Student: The target is acyl carrier protein from Tistrella: MTTTETWQRAISDWIVENYRRRHGGDPGPVDLDTDIIESRILDSLSIMNFVAFLEELVEREIDIAKIDIENMRTIRRIRDGVLGEVA

The starting binder is: SRKKFVKKFLLLLEKISGPDVAEELEKMGIDEEKLIEALSKMPADDQEIVFNVLDAFIFDDLSDEEKEEIFNEAIKQLDDESVDFLKKYLGQ

This is the structural model for those sequences.
């Protein structure tokens, strides 16, 4: 499994586990193109914790002031934008 | 620092929801700088509870009864100083 495939798996697992912890059930389908922001699969606090998780995953700070929210909407865009930029 | 962490949180919320967070805080009479100061002094577990209450109040279109229920449940879990914050700004 490549590094990007490993990160994709970790992100998906985190999202599902976070949803289970906070809401007690499974989210709907979460694939590479699911809008995880518009769907409210991640609530406000979850998104903050998610950014912290991404920072730990790439072992670098993520400058929130420079984040383009469109690069956060899907796992594909996070992989290619946020993580690709630091990898 | 905790103050920098809280500022990052609020900035992220504003990027996600646009001006809705600032507008809702103003409606509640909450000064953003005072909110940052108060949250930065809270233990992390209390911060989480307060953030969940604010998220629900801002985004979930709650009735007065639902707000009271959420508020009462939250204060059971908070330190006294955090309870004082919630009563001051979100008092039900």
């Amino acid at each position: 499994m490549t590094t990007t495939e490993t990160w994709q798996r970790a992100i998906s697992d985190w999202i599902v586990e976070n949803y289970r912890r906070r809401h007690g059930g499974d989210p709907g389908p979460v694939d590479l193109d699911t809008d995880i922001i518009e769907s409210r699969i991640l609530d406000s606090l979850s998104i903050m914790n998610f950014v912290a998780f991404l920072e730990e995953l790439v072992e670098r700070e993520i400058d929130i002031a420079k984040i383009d929210i469109e690069n956060m909407r899907t796992i594909r865009r996070i992989r290619d934008g946020v993580l690709g930029e630091v990898a | 620092s905790r103050k920098k962490f809280v500022k990052k949180f609020l900035l992220l919320l504003e990027k996600i929801s646009g001006p809705d967070v600032a507008e809702e805080l103003e409606k509640m009479g909450i000064d953003e700088e005072k909110l940052i100061e108060a949250l930065s002094k809270m233990p992390a577990d209390d911060q989480e509870i307060v953030f969940n209450v604010l998220d629900a109040f801002i985004f979930d279109d709650l009735s007065d009864e639902e707000k009271e229920e959420i508020f009462n449940e939250a204060i059971k879990q908070l330190d006294d100083e955090s309870v004082d914050f919630l009563k001051k700004y979100l008092g039900q």

Tutor: Every structure and binding outcome here comes from computational prediction, not measurement.

Student: On the binder's first helix, Leu11 rests against target Ile64 and Ala65, and Lys15 hydrogen-bonds to the target backbone at Ala65 and Ile67. Do Leu11→Phe and Lys15→Arg enhance binding?

Tutor: No, they reduce predicted binding. The mutant has no reliable placement on the target. The larger side chains may crowd this patch.

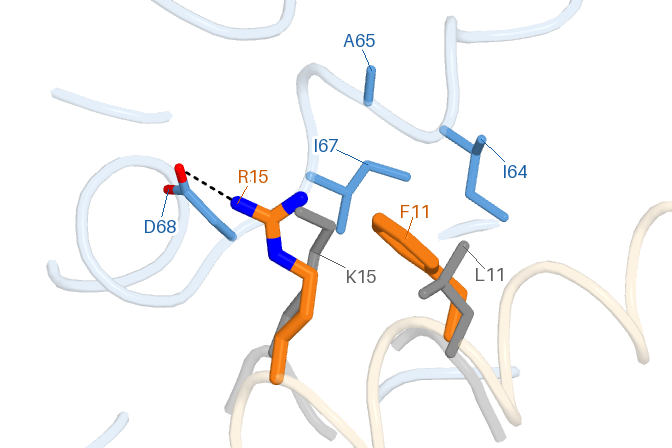
Leu11→Phe and Lys15→Arg near target Ile64, Ala65 and Ile67, with old side chains gray, new ones orange and target residues blue. Here and below, any dashes link polar atoms that lie close in one sampled model; the discussion ignores those that don't recur across predictions.

Student: Binder Phe5 lies against target Met48. Would you expect Phe5→Ile, with Leu11→Ala, to help engagement?

Tutor: No, they should hinder it, and the docking is uncertain. Both swaps shrink nonpolar side chains, perhaps leaving target Met48 and Ile64 less covered.

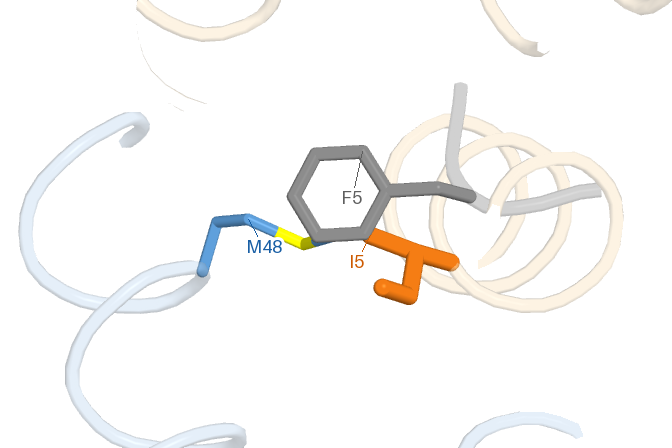
Phe5→Ile beside target Met48.

Student: Binder Lys8 touches target Met48 and Ile64 and forms a salt bridge with Glu61. If we make Lys8→Ile and Lys15→Met, do we lose affinity?

Tutor: Yes, predicted affinity falls, with no dependable arrangement. Neither replacement offers a positive charge or a side-chain hydrogen-bond donor, which may explain it.

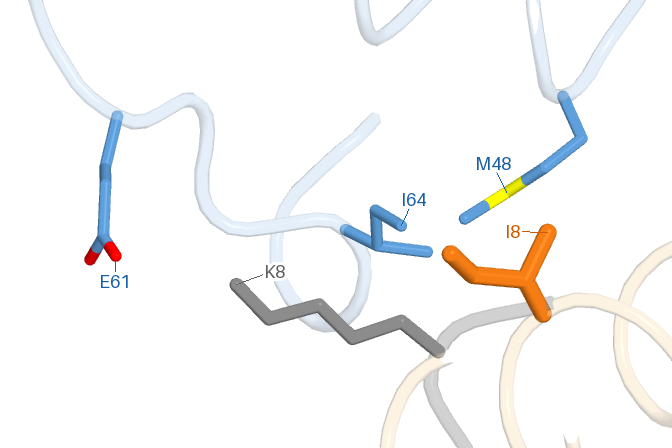
Lys8→Ile overlaid on the earlier pose, near target Met48, Glu61 and Ile64.

Student: Asn52, on the binder's fourth helix, hydrogen-bonds to target Arg22. With Lys8→Arg and Asn52→Asp, does the mutant bind less well than the starting design?

Tutor: No, it is predicted to bind better, so both swaps stay. Arg8 keeps the nonpolar contacts, pairs with target Glu55 and hydrogen-bonds to the Ile62 backbone, while binder Lys4 takes over Glu61. Asp52 forms a salt bridge with target Arg22, despite the like-charged Asp43 nearby. Either swap could account for the gain.

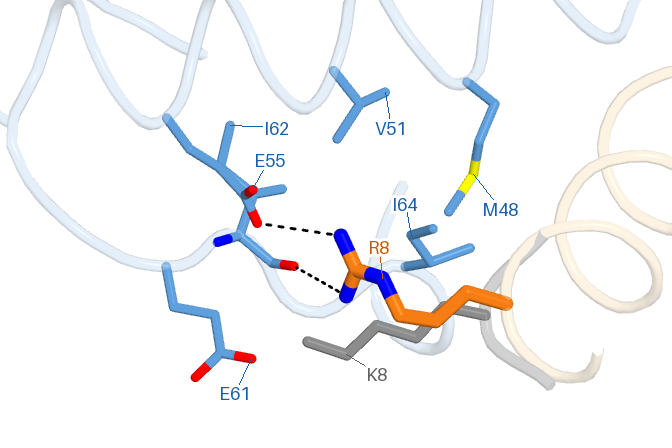
Lys8→Arg among target Met48, Glu55, Glu61, Ile62 and Ile64.

Student: Binder Phe59 grazes target Arg40 and Ser44, and the binder's loop residue Asp60 brushes Arg40. Do Phe59→His and Asp60→Gln enhance binding?

Tutor: No, predicted binding drops. His59 only skims target Ser44, and Gln60 makes no lasting contact. Losing a negative charge near target Arg40 may contribute.

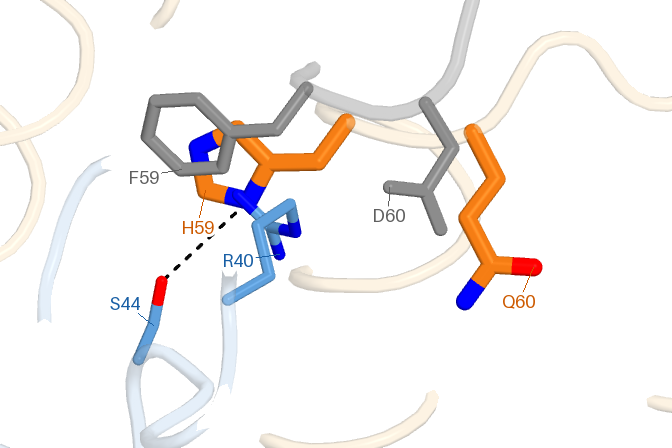
Phe59→His and Asp60→Gln near target Arg40 and Ser44.

Student: Binder Phe9 covers target Ser44, Leu45 and Met48. Would Arg8→Phe and Phe9→Ile help engagement?

Tutor: No, they should hinder it greatly, and the binder's position is unclear. Phenylalanine cannot make Arg8's polar bonds, and isoleucine may cover less than Phe9's ring.

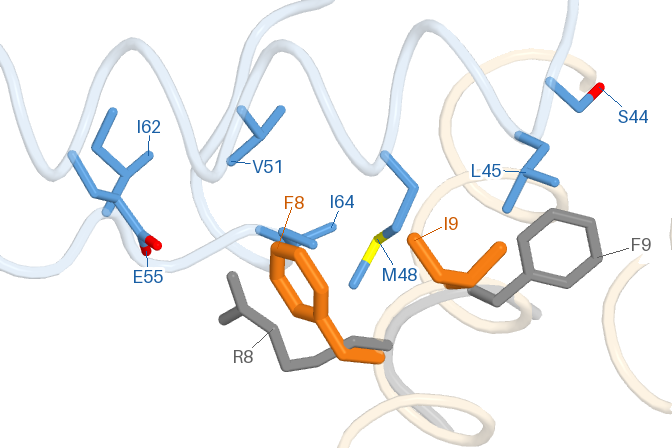
Arg8→Phe and Phe9→Ile overlaid on the earlier pose, near target Ser44, Leu45, Met48 and Glu55.

Student: Binder Leu12 nestles against target Ile47, Met48 and Ile64. If we make Phe9→Leu and Leu12→Phe, do we lose affinity?

Tutor: Yes, predicted affinity falls sharply, without a trustworthy fit. The binder's composition is unchanged, so the ring's location seems to matter: it may be needed at 9, too bulky at 12, or both.

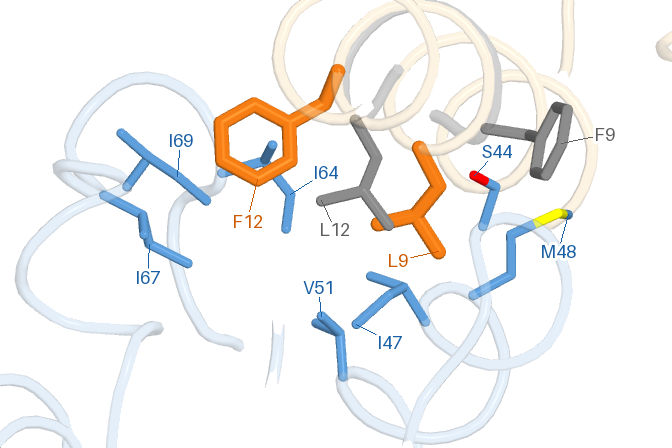
Phe9→Leu and Leu12→Phe near target Ser44, Ile47, Met48 and Ile64.

Student: Does Arg8→His with Phe9→Leu, changing the binder residues that reach target Glu55 and Leu45, bind less well than the best design so far?

Tutor: Yes, far less well in the prediction, and the docking is unresolved. Histidine is shorter than arginine and mostly neutral. Each Phe9 replacement has accompanied a large loss, though never alone.

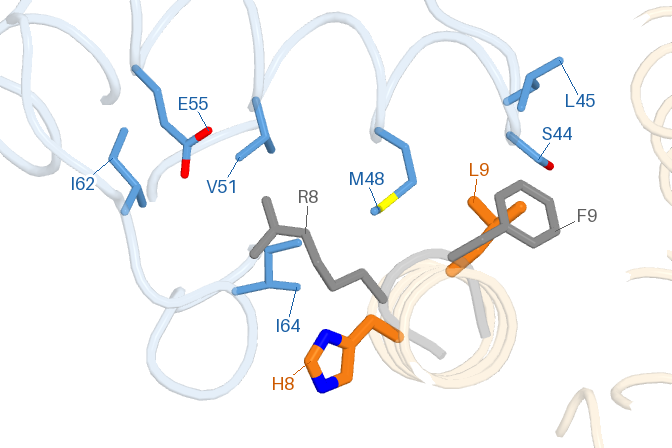
Arg8→His and Phe9→Leu near target Leu45, Met48 and Glu55.

Student: Binder Arg8 and Asp52 pair with target Glu55 and Arg22, respectively. Do Arg8→Leu and Asp52→Gln enhance binding?

Tutor: No, they reduce computed binding, and no convincing complex emerges. Removing the charges behind those salt bridges is a plausible cause.

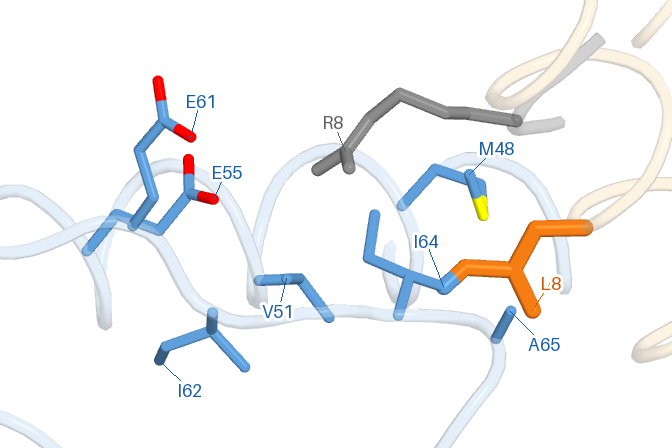
Arg8→Leu near target Met48, Glu55 and Ile64.

Student: Binder Ile16 touches target Ile47. Would you expect Arg8→Gln and Ile16→Tyr to help?

Tutor: No, they should hinder engagement severely, leaving the placement in doubt. Glutamine lacks arginine's reach and charge, and tyrosine may fit poorly against target Ile47.

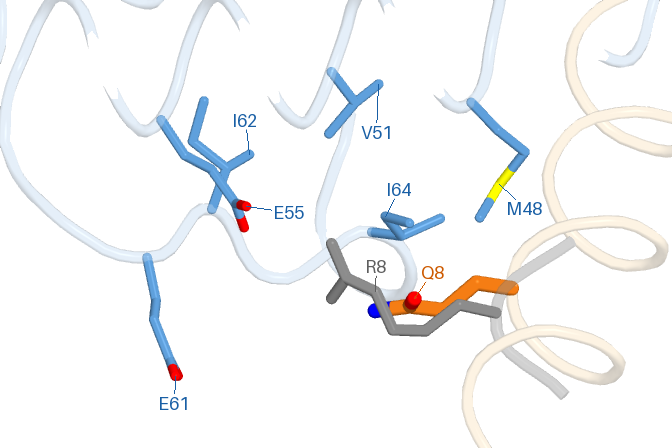
Arg8→Gln near target Glu55, Ile62 and Ile64.

Student: Binder Glu48 leans on target Leu45, and paired with Arg22 in the starting design. If we make Glu48→Lys and Phe59→Tyr, do we lose affinity?

Tutor: Yes, predicted affinity falls, and the fit is uncertain. Lysine might repel target Arg22, or the more polar ring at 59 might be unwelcome.

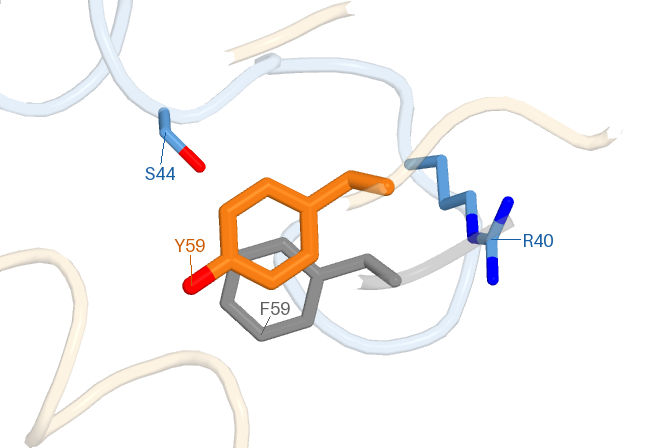
Phe59→Tyr near target Arg40 and Ser44.

Student: Binder Asp55 pairs with target Arg40 and hydrogen-bonds to Ser44's side chain and backbone. Does Lys15→Asn with Asp55→Asn bind less well than the best design so far?

Tutor: Yes, it is predicted to bind much less well, with no credible docking. Asn55 cannot form a salt bridge, and Asn15 may fall short of the target backbone.

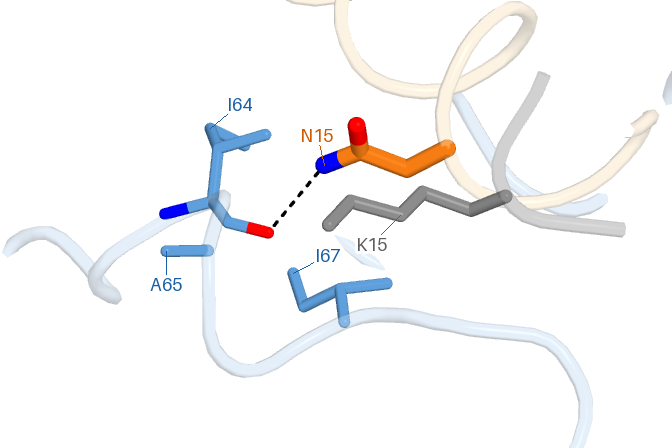
Lys15→Asn near target Ile64, Ala65 and Ile67.

Student: Binder Leu13 just brushes target Ser44, next to the more engaged Leu12. Do Leu12→Ile and Leu13→Met enhance binding?

Tutor: No, predicted binding is about the same, so neither is kept. Ile12 trades target Met48 for Ser44, and Met13 stays marginal. Binder Ile16 gains target Ile37, but Lys4 and Arg8 lose their salt bridges, so the changes may cancel.

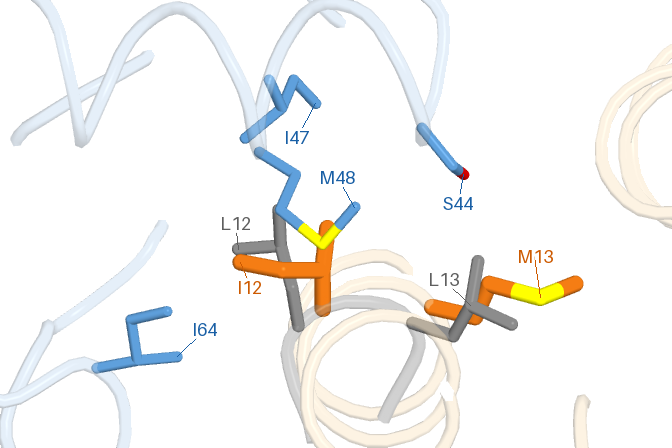
Leu12→Ile and Leu13→Met near target Ser44, Ile47, Met48 and Ile64.

Student: Ile75, on the binder's fifth helix, has no regular target contact, and Phe59 has only light ones. Would Phe59→Ile and Ile75→Leu help engagement?

Tutor: Yes, they should help, and both carry forward. Ile59 still only grazes target Arg40 and Ser44, and Leu75 stays off the interface. Binder Ile16 gains target Ile69 while Leu12 loses Ile64. These contacts don't clearly explain the improvement.

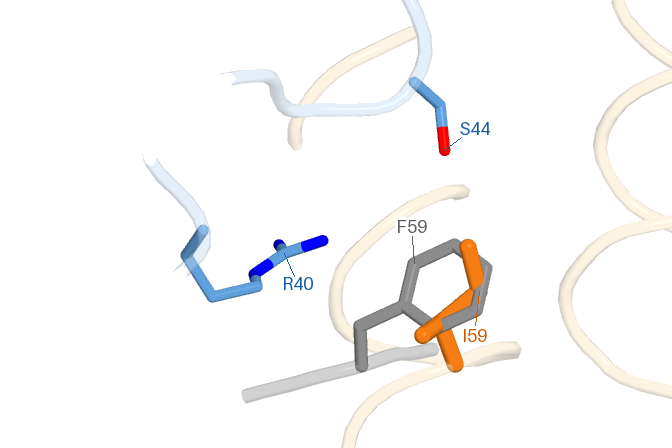
Phe59→Ile near target Arg40 and Ser44.

Student: Binder Leu11 meets target Ile64 and Ala65, and Leu12 now meets Ile47 and Met48. If we make Leu11→Ile and Leu12→Ile, do we lose affinity?

Tutor: No, we gain predicted affinity and keep both. Ile11 touches target Ile64, and Ile12 touches Ser44, Ile47 and Ile64. Binder Lys15 and Ile16 add target Ile69 and Ile37, respectively, though Phe9 loses Leu45. Branching nearer the backbone may seat the helix better. Since Ile12 appeared earlier in a neutral mutant, context may matter.

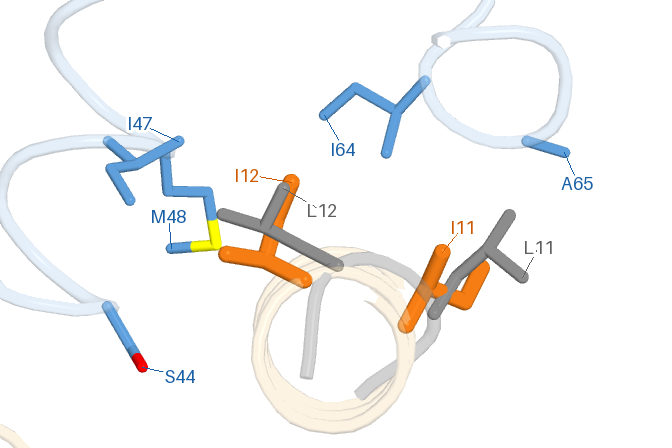
Leu11→Ile and Leu12→Ile near target Ser44, Ile47, Ile64 and Ala65.

Student: Binder Phe51 rests on target Leu45, while binder Glu68 has no persistent target contact. Does Phe51→Val with Glu68→Arg bind less well than the best design so far?

Tutor: No, it is predicted to bind better, and both are kept. Neither new residue holds a target contact, and binder Arg8 loses target Met48, so the contacts leave this gain unexplained.

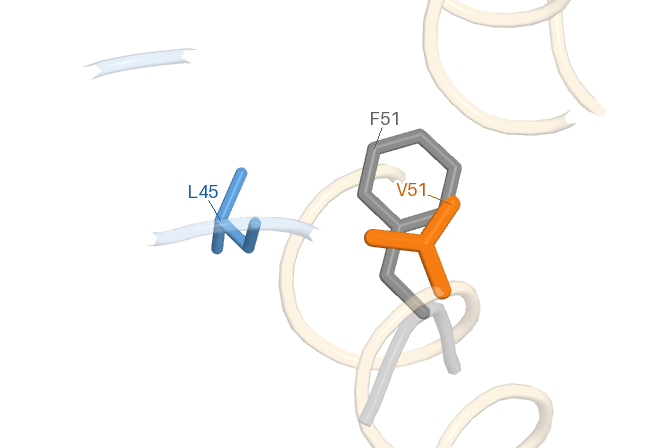
Phe51→Val beside target Leu45.

Student: Binder Ile16 now touches target Ile37, Ser44 and Ile47, while binder Val53 makes no consistent target contact. Do Ile16→Val and Val53→Ala enhance binding?

Tutor: No, they greatly reduce predicted binding. Val16 touches target Ile37 and Ile69 but loses Ser44 and Ile47, and binder Asp55 loses its hydrogen bond to the target's Ser44 backbone. Valine may be too short, though Ala53 could also weaken the binder's own packing.

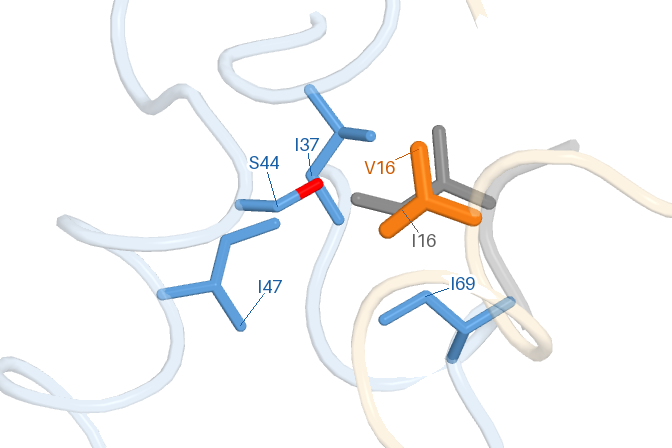
Ile16→Val among target Ile37, Ser44, Ile47 and Ile69.

Student: Which design is best overall?

Tutor: The one combining Lys8→Arg, Leu11→Ile, Leu12→Ile, Phe51→Val, Asn52→Asp, Phe59→Ile, Glu68→Arg and Ile75→Leu. It is predicted to bind far better than the start, with a confidently modelled interface.

Its sequence is: SRKKFVKRFLIILEKISGPDVAEELEKMGIDEEKLIEALSKMPADDQEIVVDVLDAFIIDDLSDEEKREIFNEALKQLDDESVDFLKKYLGQ

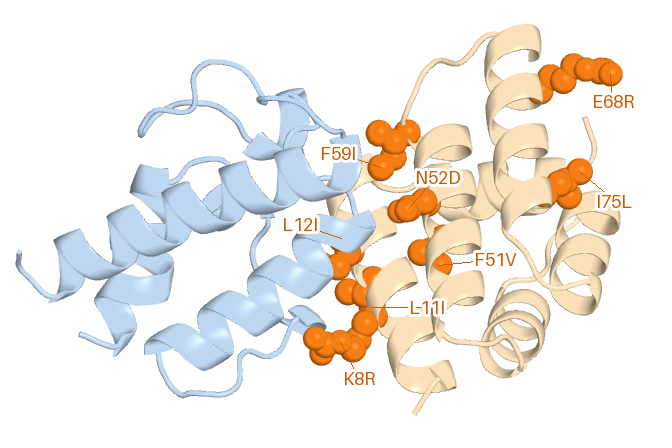
The final complex, with the target pale blue, the binder pale orange and side chains that differ from the start as orange spheres.

Student: What does this target want from a binder?

Tutor: The predictions favor a nonpolar first-helix face: phenylalanines at binder positions 5 and 9 against target Met48, and isoleucines at 11, 12 and 16 across target Ile37, Ile47 and Ile64. Binder Lys15 supplies hydrogen bonds to the target backbone at Ala65 and Ile67. Arginine is favored at 8, although its only remaining contact is with target Ile64.

They also favor acidic binder residues facing the target's arginines: Asp52 for Arg22, and Asp55 and Asp60 for Arg40, with Asp55 also bonding to target Ser44. Binder Ile59 lies against target Arg40, and binder Glu48 against target Leu45.

They argue against rings at binder positions 11, 12 and 16, smaller side chains at 5, 9 and 16, polar rings at 59, and removing or reversing the interface charges. Because swaps came in pairs, each single-position preference remains an inference.